The target is a nucleotidyltransferase domain-containing protein from Microbacteriaceae, or possibly one domain of it. Its binding site is a mostly helical surface that mixes hydrophobic and charged side chains.

Target sequence: MSEVVFSTVHGSRLYGFAHEGSDHDVFVVTDSHSRRVKHTITPDGIDTTEIGIWRFLQLALSGSHQSVEAVFSPVKVWGPAGDRYRSLIAGIQVGGPEVFDKYERTIRKFCYGDYKKRRHAARLYVNLIQLRRRSSITPALDPELISFCDIVASTLSGDDLARELDVYKPKEASA

The starting design is a 66-residue minibinder: MSPAERERRRLERRKRRLARRLFVLAEAVIDGDPGMSPATNRRQQAEAKAAFVEVRAQLRAVARLL

Modelled complex:
């Protein structure tokens, strides 16, 4: 049985989009060498993503936005294995061309989705600016940035949104 | 081109200009300029936040017309 390193809320509750009816998503990192990412739903309806510490670190350093968001979460709950990894996780810096490219690909994909996906594209754009400037993010958004994500997702979509988020690629028929 | 189509094109151009303005303002809100003093950064962020409110309202109004 793998001991928990930390857990954190994930998704809209982390970014500040949450409301009373929002999903309850939890990200759990365990002291495990497993490469599998496990998705389960508890009897209480909590959507849980479970990942071993070494795979988690690999994904975060390669620009997987869910793992990056978990690295920088201010609301981690440290588990029994937390002391072993706390200093390592606290010192992580995320950036570089491969990370930025991964973020841009994810943002572009979300530009062509529904309102919620486009809102995530704008949110990830804010995070990408933070990564470029300081190699870290602040997952919780200021009220103005929450409003920014809402209005751009409500008024722009597809190619127009991708152009404004600087991720547009002409003739990309499949992504 | 019909007058309605001409007006739609004008509104689309205005929407794009407002959106671009909004993105510039959002970037100013995210982090301060490291080449400026903290007091200057706080003032510029406050100005960006105030302008953001107005540009957002104009963008929403244009979008309703489209």
């Amino acid at each position: 049985m793998s001991e928990v390193v930390f857990s954190t809320v994930h998704g809209s509750r982390l970014y500040g989009f949450a409301h009373e009816g929002s999903d309850h998503d939890v990200f759990v990192v365990t002291d495990s060498h497993s490469r599998r990412v496990k998705h389960t739903i508890t009897p209480d309806g909590i959507d849980t993503t479970e990942i071993g510490i070494w795979r988690f670190l690999q994904l975060a350093l390669s620009g997987s936005h869910q793992s990056v968001e978990a690295v920088f979460s201010p609301v981690k709950v440290w588990g029994p294995a937390g002391d072993r990894y706390r200093s390592l996780i606290a010192g992580i810096q995320v950036g570089g061309p491969e990370v930025f490219d991964k973020y841009e690909r994810t943002i572009r994909k979300f530009c062509y989705g529904d309102y919620k996906k486009r809102r995530h594209a704008a949110r990830l754009y804010v995070n990408l600016i933070q990564l470029r400037r300081r190699s870290s993010i602040t997952p919780a958004l200021d009220p103005e940035l929450i409003s920014f994500c809402d209005i751009v997702a409500s008024t722009l979509s597809g190619d127009d949104l991708a152009r404004e988020l600087d991720v547009y690629k002409p003739k990309e028929a499949s992504a | 081109m019909s007058p309605a189509e001409r007006e739609r094109r004008r509104l689309e151009r205005r929407k794009r200009r407002l959106a671009r303005r909004l993105f510039v303002l959002a970037e100013a809100v995210i982090d301060g300029d490291p080449g400026m003093s903290p007091a200057t950064n706080r003032r510029q962020q406050a100005e960006a936040k105030a302008a953001f409110v107005e540009v957002r309202a104009q963008l929403r109004a244009v979008a309703r017309l489209l």

The binder's first helix lays Phe23 and Ile30 against largely hydrophobic parts of the site, while its second contributes Phe52, Arg56 and Arg60. All structures and effects here are computed rather than measured, with each outcome drawn from a comparison of predicted interfaces. Each mutant is built on the current lead, the best design so far.

The first mutant combines Phe23→Ile and Lys49→Arg, and it is predicted to bind far less strongly than the starting design. Phe23 normally nestles among target residues including Tyr125, Phe148 and Val152, while Lys49 touches the target's Glu144. The mutant cannot be placed reliably, so blaming the lost ring is only an inference.

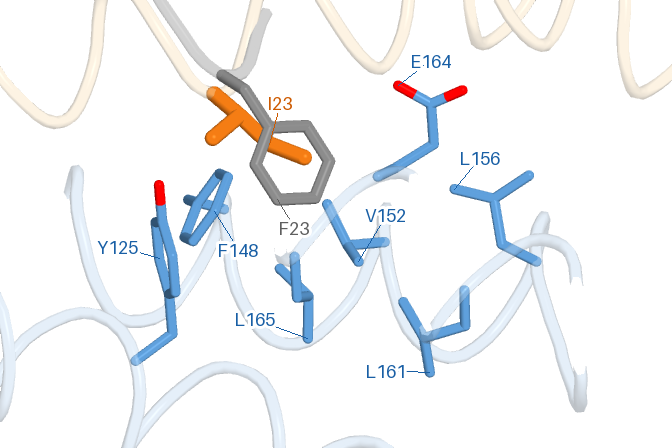
Phe23→Ile beside target Tyr125, Phe148 and Val152, with the old side chain gray, the new one orange and target residues blue. The close-ups each come from a single predicted structure, whose polar contacts are dashed; the discussion ignores those that don't recur across predictions.

The Arg20→Lys and Phe23→Leu mutant is expected to engage the target far more weakly than the current lead. The substitutions alter Arg20's salt bridge to target Glu164 and again remove the ring. No trustworthy pose emerges, which suggests that preserving charge and hydrophobicity is not enough.

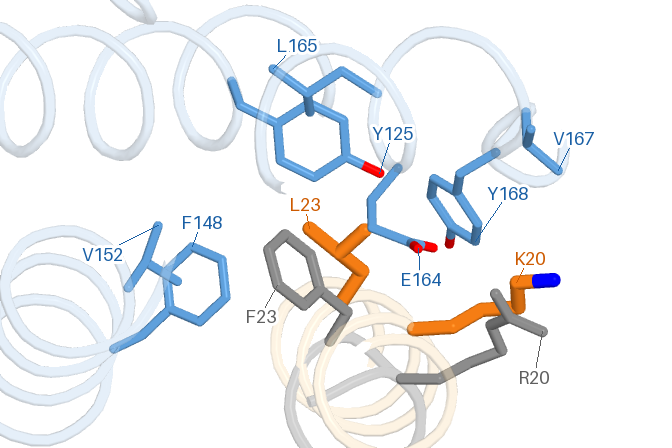
Phe23→Leu and Arg20→Lys near target Tyr125, Phe148 and Glu164.

Applied to the current lead, Ala26→Phe and Ile30→Asp are roughly neutral for predicted binding. Ala26 touches only target Phe148, whereas Phe26 also reaches Tyr125, Val126, Ile129 and Leu145. Asp30 gives up target Val126 and Ile129 but gains a salt bridge to Arg134. The new ring may cover what Ile30 vacates. Neither substitution is kept.

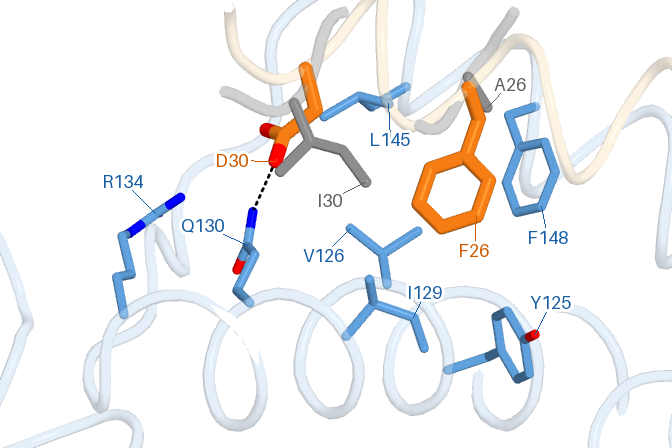
Ile30→Asp and Ala26→Phe among target Val126, Ile129, Arg134 and Phe148.

Here's the takeaway for Glu27→Asp with Arg60→Phe: predicted binding holds steady. Position 27 trades contacts with target Tyr125 and Ile129 for a salt bridge to Arg133. Position 60 loses its salt bridge to target Asp150 but still leans on Ile151. The lead is unchanged.

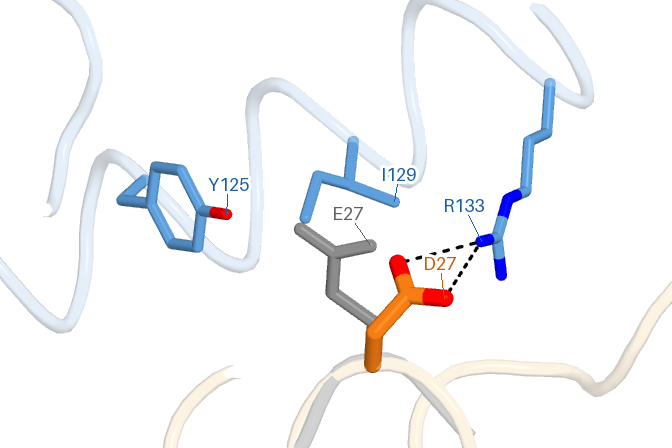
Glu27→Asp beside target Tyr125, Ile129 and Arg133.

Next comes Ala19→Thr with Pro38→Arg; this mutant is predicted to bind more strongly and becomes the current lead. On the first helix, the larger Thr19 keeps alanine's contact with target Leu156 and adds Glu164. Position 38 makes no steady contact before or after, though replacing proline might help the second helix. Either substitution could be responsible.

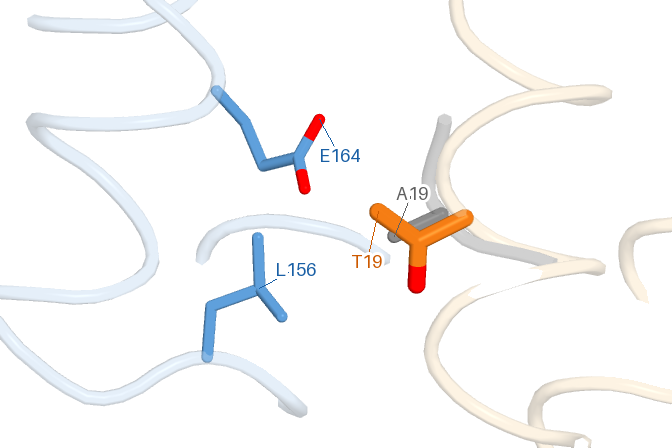
Ala19→Thr beside target Leu156 and Glu164.

The Val29→Ala and Gln45→Gly mutant is modelled as engaging the target less strongly than the current lead. Val29 rests on target Leu145 and Gln45 grazes Asp142, but neither replacement holds a contact. Glycine may also loosen the second helix.

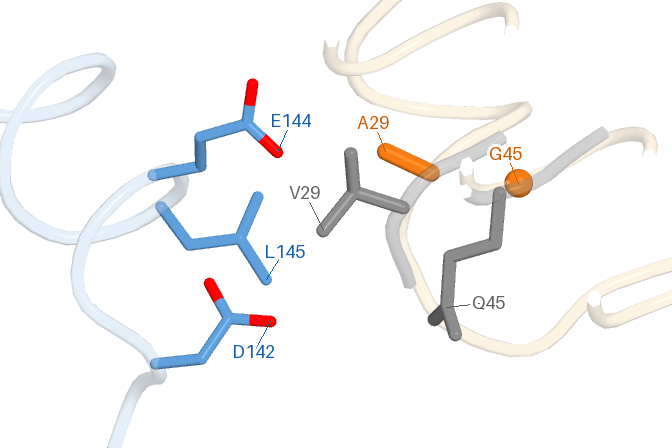
Val29→Ala and Gln45→Gly near target Asp142, Glu144 and Leu145.

Made together in the current lead, Asp31→Met and Phe52→Lys disfavor predicted binding. Met31 lies against target Ile129, Arg133 and Arg134 but cannot replace aspartate's salt bridge to Arg134. Lys52 pairs with target Glu144 while surrendering the ring's contacts with Ser147 and Phe148. The gains apparently fail to repay the losses.

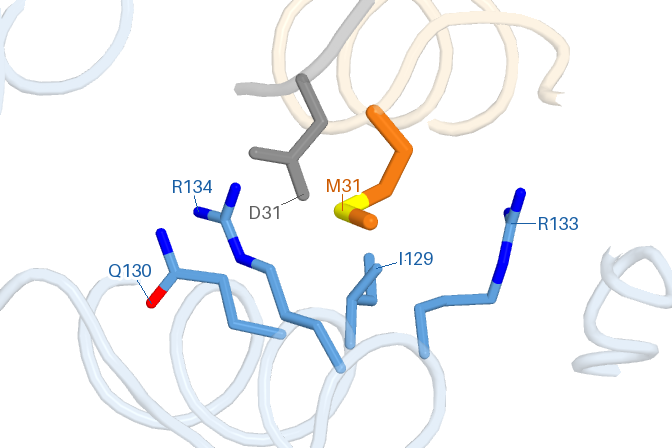
Asp31→Met beside target Ile129, Arg133 and Arg134.

For Glu27→Arg with Ile30→Leu, the takeaway is that predicted binding deteriorates sharply. Leu30 touches the same target residues as isoleucine. Arg27, however, puts a positive charge beside target Arg133, where glutamate offers a negative one, and the binder's Asp31 loses its salt bridge to target Arg134. Repulsion is a plausible cause.

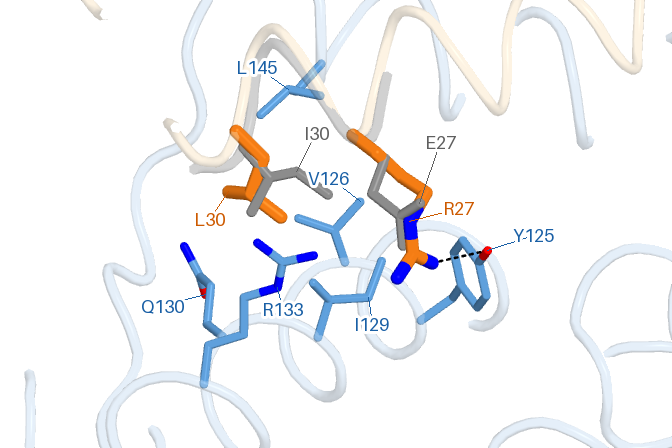
Ile30→Leu and Glu27→Arg near target Tyr125, Ile129 and Arg133.

With Val53→Leu and Arg60→Glu, both on the second helix, the mutant is predicted to bind more strongly and takes over as the current lead. Neither residue at 53 holds a target contact. Glu60 stays against target Ile151, while the salt bridge to target Asp150 passes from the binder's Arg60 to its Arg56. That pairing may be more favorable, although the substitutions are not tested separately.

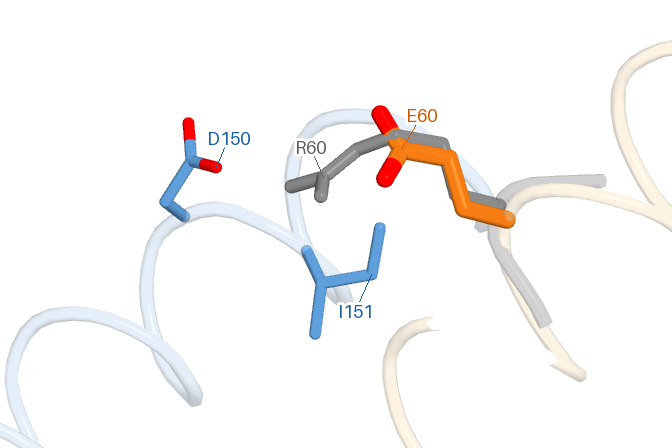
Arg60→Glu beside target Asp150 and Ile151.

The Phe23→Ile and Phe52→Tyr mutant is expected to hold the target far less strongly than the current lead. Ile23 retains most of the ring's neighbors but loses target Glu164. Tyr52 hydrogen-bonds to the backbone of target Glu144 instead of packing against Glu144, Ser147 and Phe148. Both helices may fit less snugly.

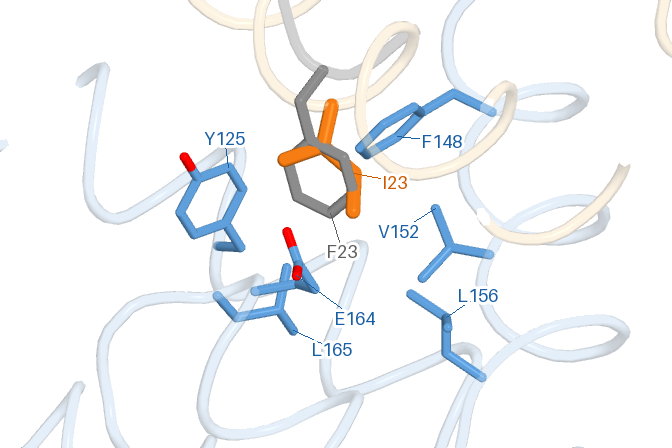
Phe23→Ile among target Tyr125, Phe148, Val152 and Leu165.

Applied to the current lead, Glu27→Phe and Glu60→Leu strongly disfavor predicted binding. Phe27 touches target Ile129 and Arg133 but forfeits hydrogen bonds to Tyr125 and Arg133. Leu60 still meets target Ile151, yet the binder's Arg56 loses its bridge to target Asp150. Lost polar pairings could explain the drop.

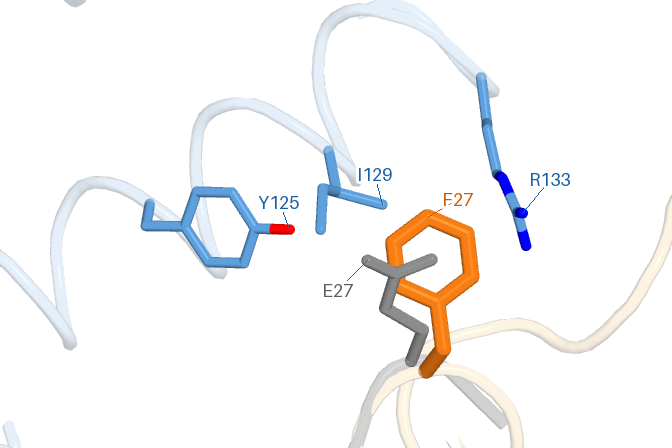
Glu27→Phe beside target Tyr125, Ile129 and Arg133.

Here's the result for Ala26→Gly with Ile30→Lys: predicted binding falls steeply. In the lead, these positions cover target Phe148, Val126, Ile129 and Leu145. The mutant has no dependable pose, but it probably suffers from adding a charge there with no Phe26 to compensate.

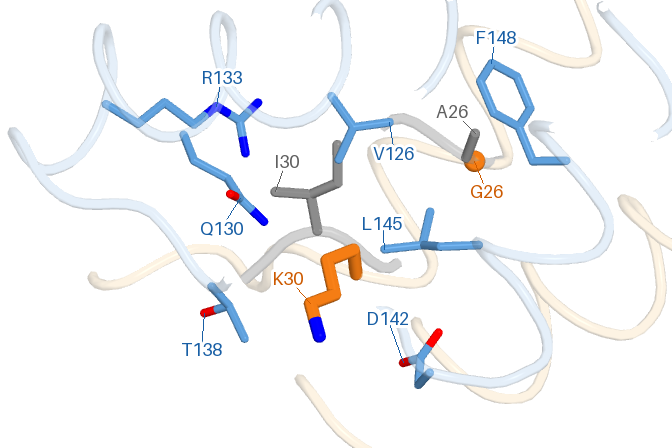
Ile30→Lys and Ala26→Gly near target Val126, Leu145 and Phe148.

Next come Ala4→Asp, Ala48→Thr and Phe52→Leu; the mutant is predicted to bind more strongly and becomes the current lead. Positions 4 and 48 make no steady contact in either design. The binder shifts, and position 52 moves from target Glu144, Ser147 and Phe148 to Thr155 and Leu156. The binder's Lys15 also gains a salt bridge to target Asp160. The benefit may come from this repositioning as a whole.

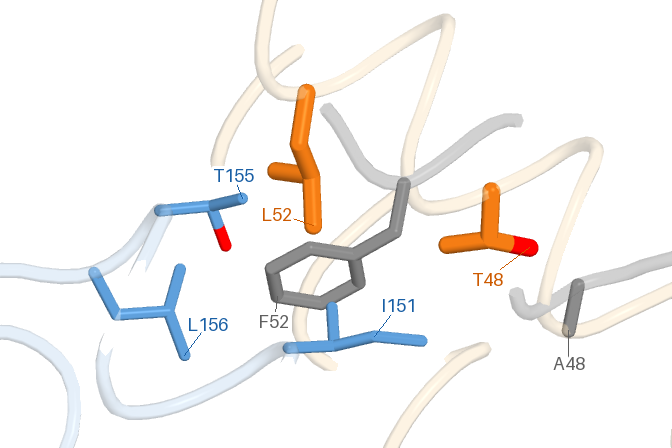
Phe52→Leu and Ala48→Thr near target Ile151, Thr155 and Leu156, with the old binder overlaid on the new pose.

The Arg16→Tyr, Phe23→Ile and Leu52→Val mutant is modelled as engaging the target far more weakly than the current lead. Position 16 keeps its contact with target Arg163, but Ile23 loses target Val152 and Leu161. Val52 leaves target Thr155 and Leu156 and only brushes Ser147 and Ile151. The pose shifts again, and the binder's Arg38 and Arg42 lose contacts with target Glu144. The smaller side chains may anchor it poorly.

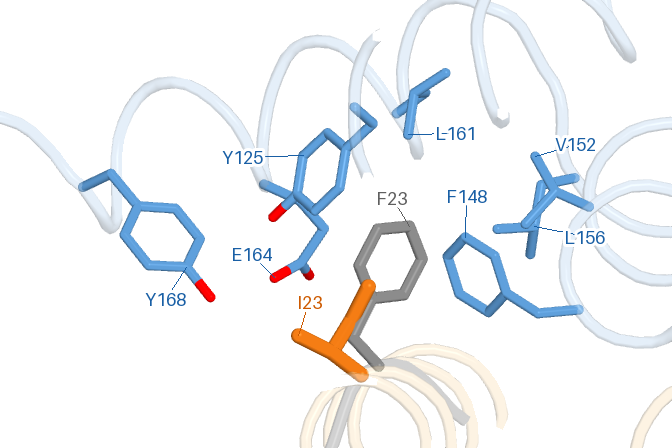
Phe23→Ile near target Tyr125, Phe148, Val152 and Leu161.

Added to the current lead, Pro3→Arg, Lys49→Phe and Leu53→Gln leave predicted binding about the same and are not kept. Position 3 has no steady contact either way. Phe49 exchanges a salt bridge to target Asp150 for contact with Thr155, which Gln53 now only skims. These changes may offset one another.

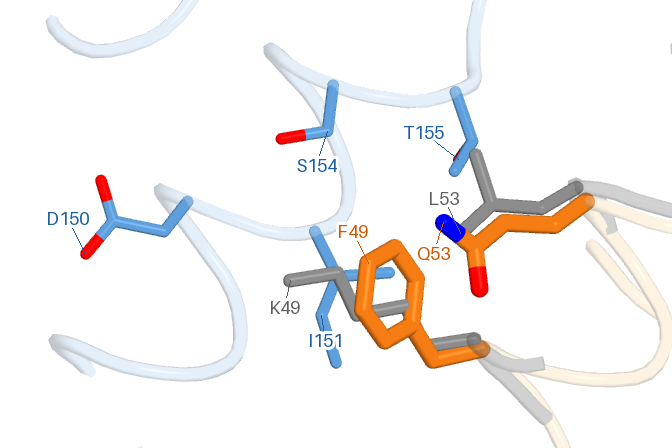
Lys49→Phe and Leu53→Gln near target Asp150, Ile151 and Thr155.

The best design overall carries Ala4→Asp, Ala19→Thr, Pro38→Arg, Ala48→Thr, Phe52→Leu, Val53→Leu and Arg60→Glu, and it is predicted to bind far more strongly than the starting design.

Final sequence: MSPDERERRRLERRKRRLTRRLFVLAEAVIDGDPGMSRATNRRQQAETKAALLEVRAQLEAVARLL

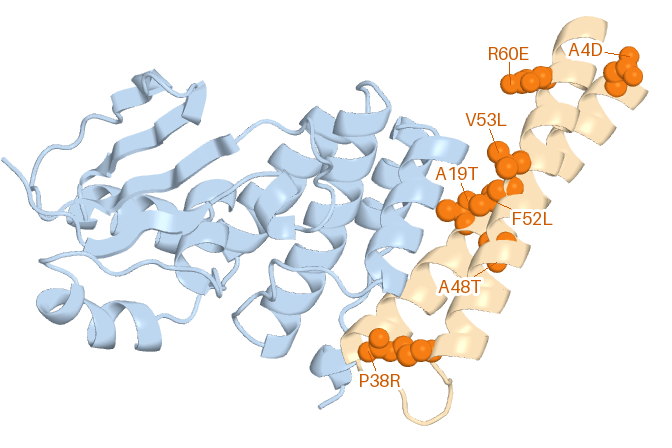
The final complex, with the target pale blue, the binder pale orange and side chains that differ from the start as orange spheres.

So what does this target want? The predictions favor a hydrophobic face on the binder's first helix, with Phe23 against target Tyr125, Phe148 and Val152, and with Val29 and Ile30 covering target Leu145. Every mutant lacking Phe23 fares far worse, although each carries other substitutions too. Around that face, the favored design matches charges: acidic residues at binder positions 27 and 31 face target Arg133, while the binder's Lys15, Arg20, Arg38 and Arg42 meet target Asp160, Glu164 and Glu144. On the second helix, it places leucines at 52 and 53 against the target's Thr155 and Leu156 region.

Since the substitutions come in groups, the warnings are inferences. The predictions argue against replacing Phe23 with an aliphatic residue, putting a positive or aromatic side chain at 27, trimming Val29 or Leu52, and placing a charge at 30 unless a neighbor covers the hydrophobic surface it leaves behind.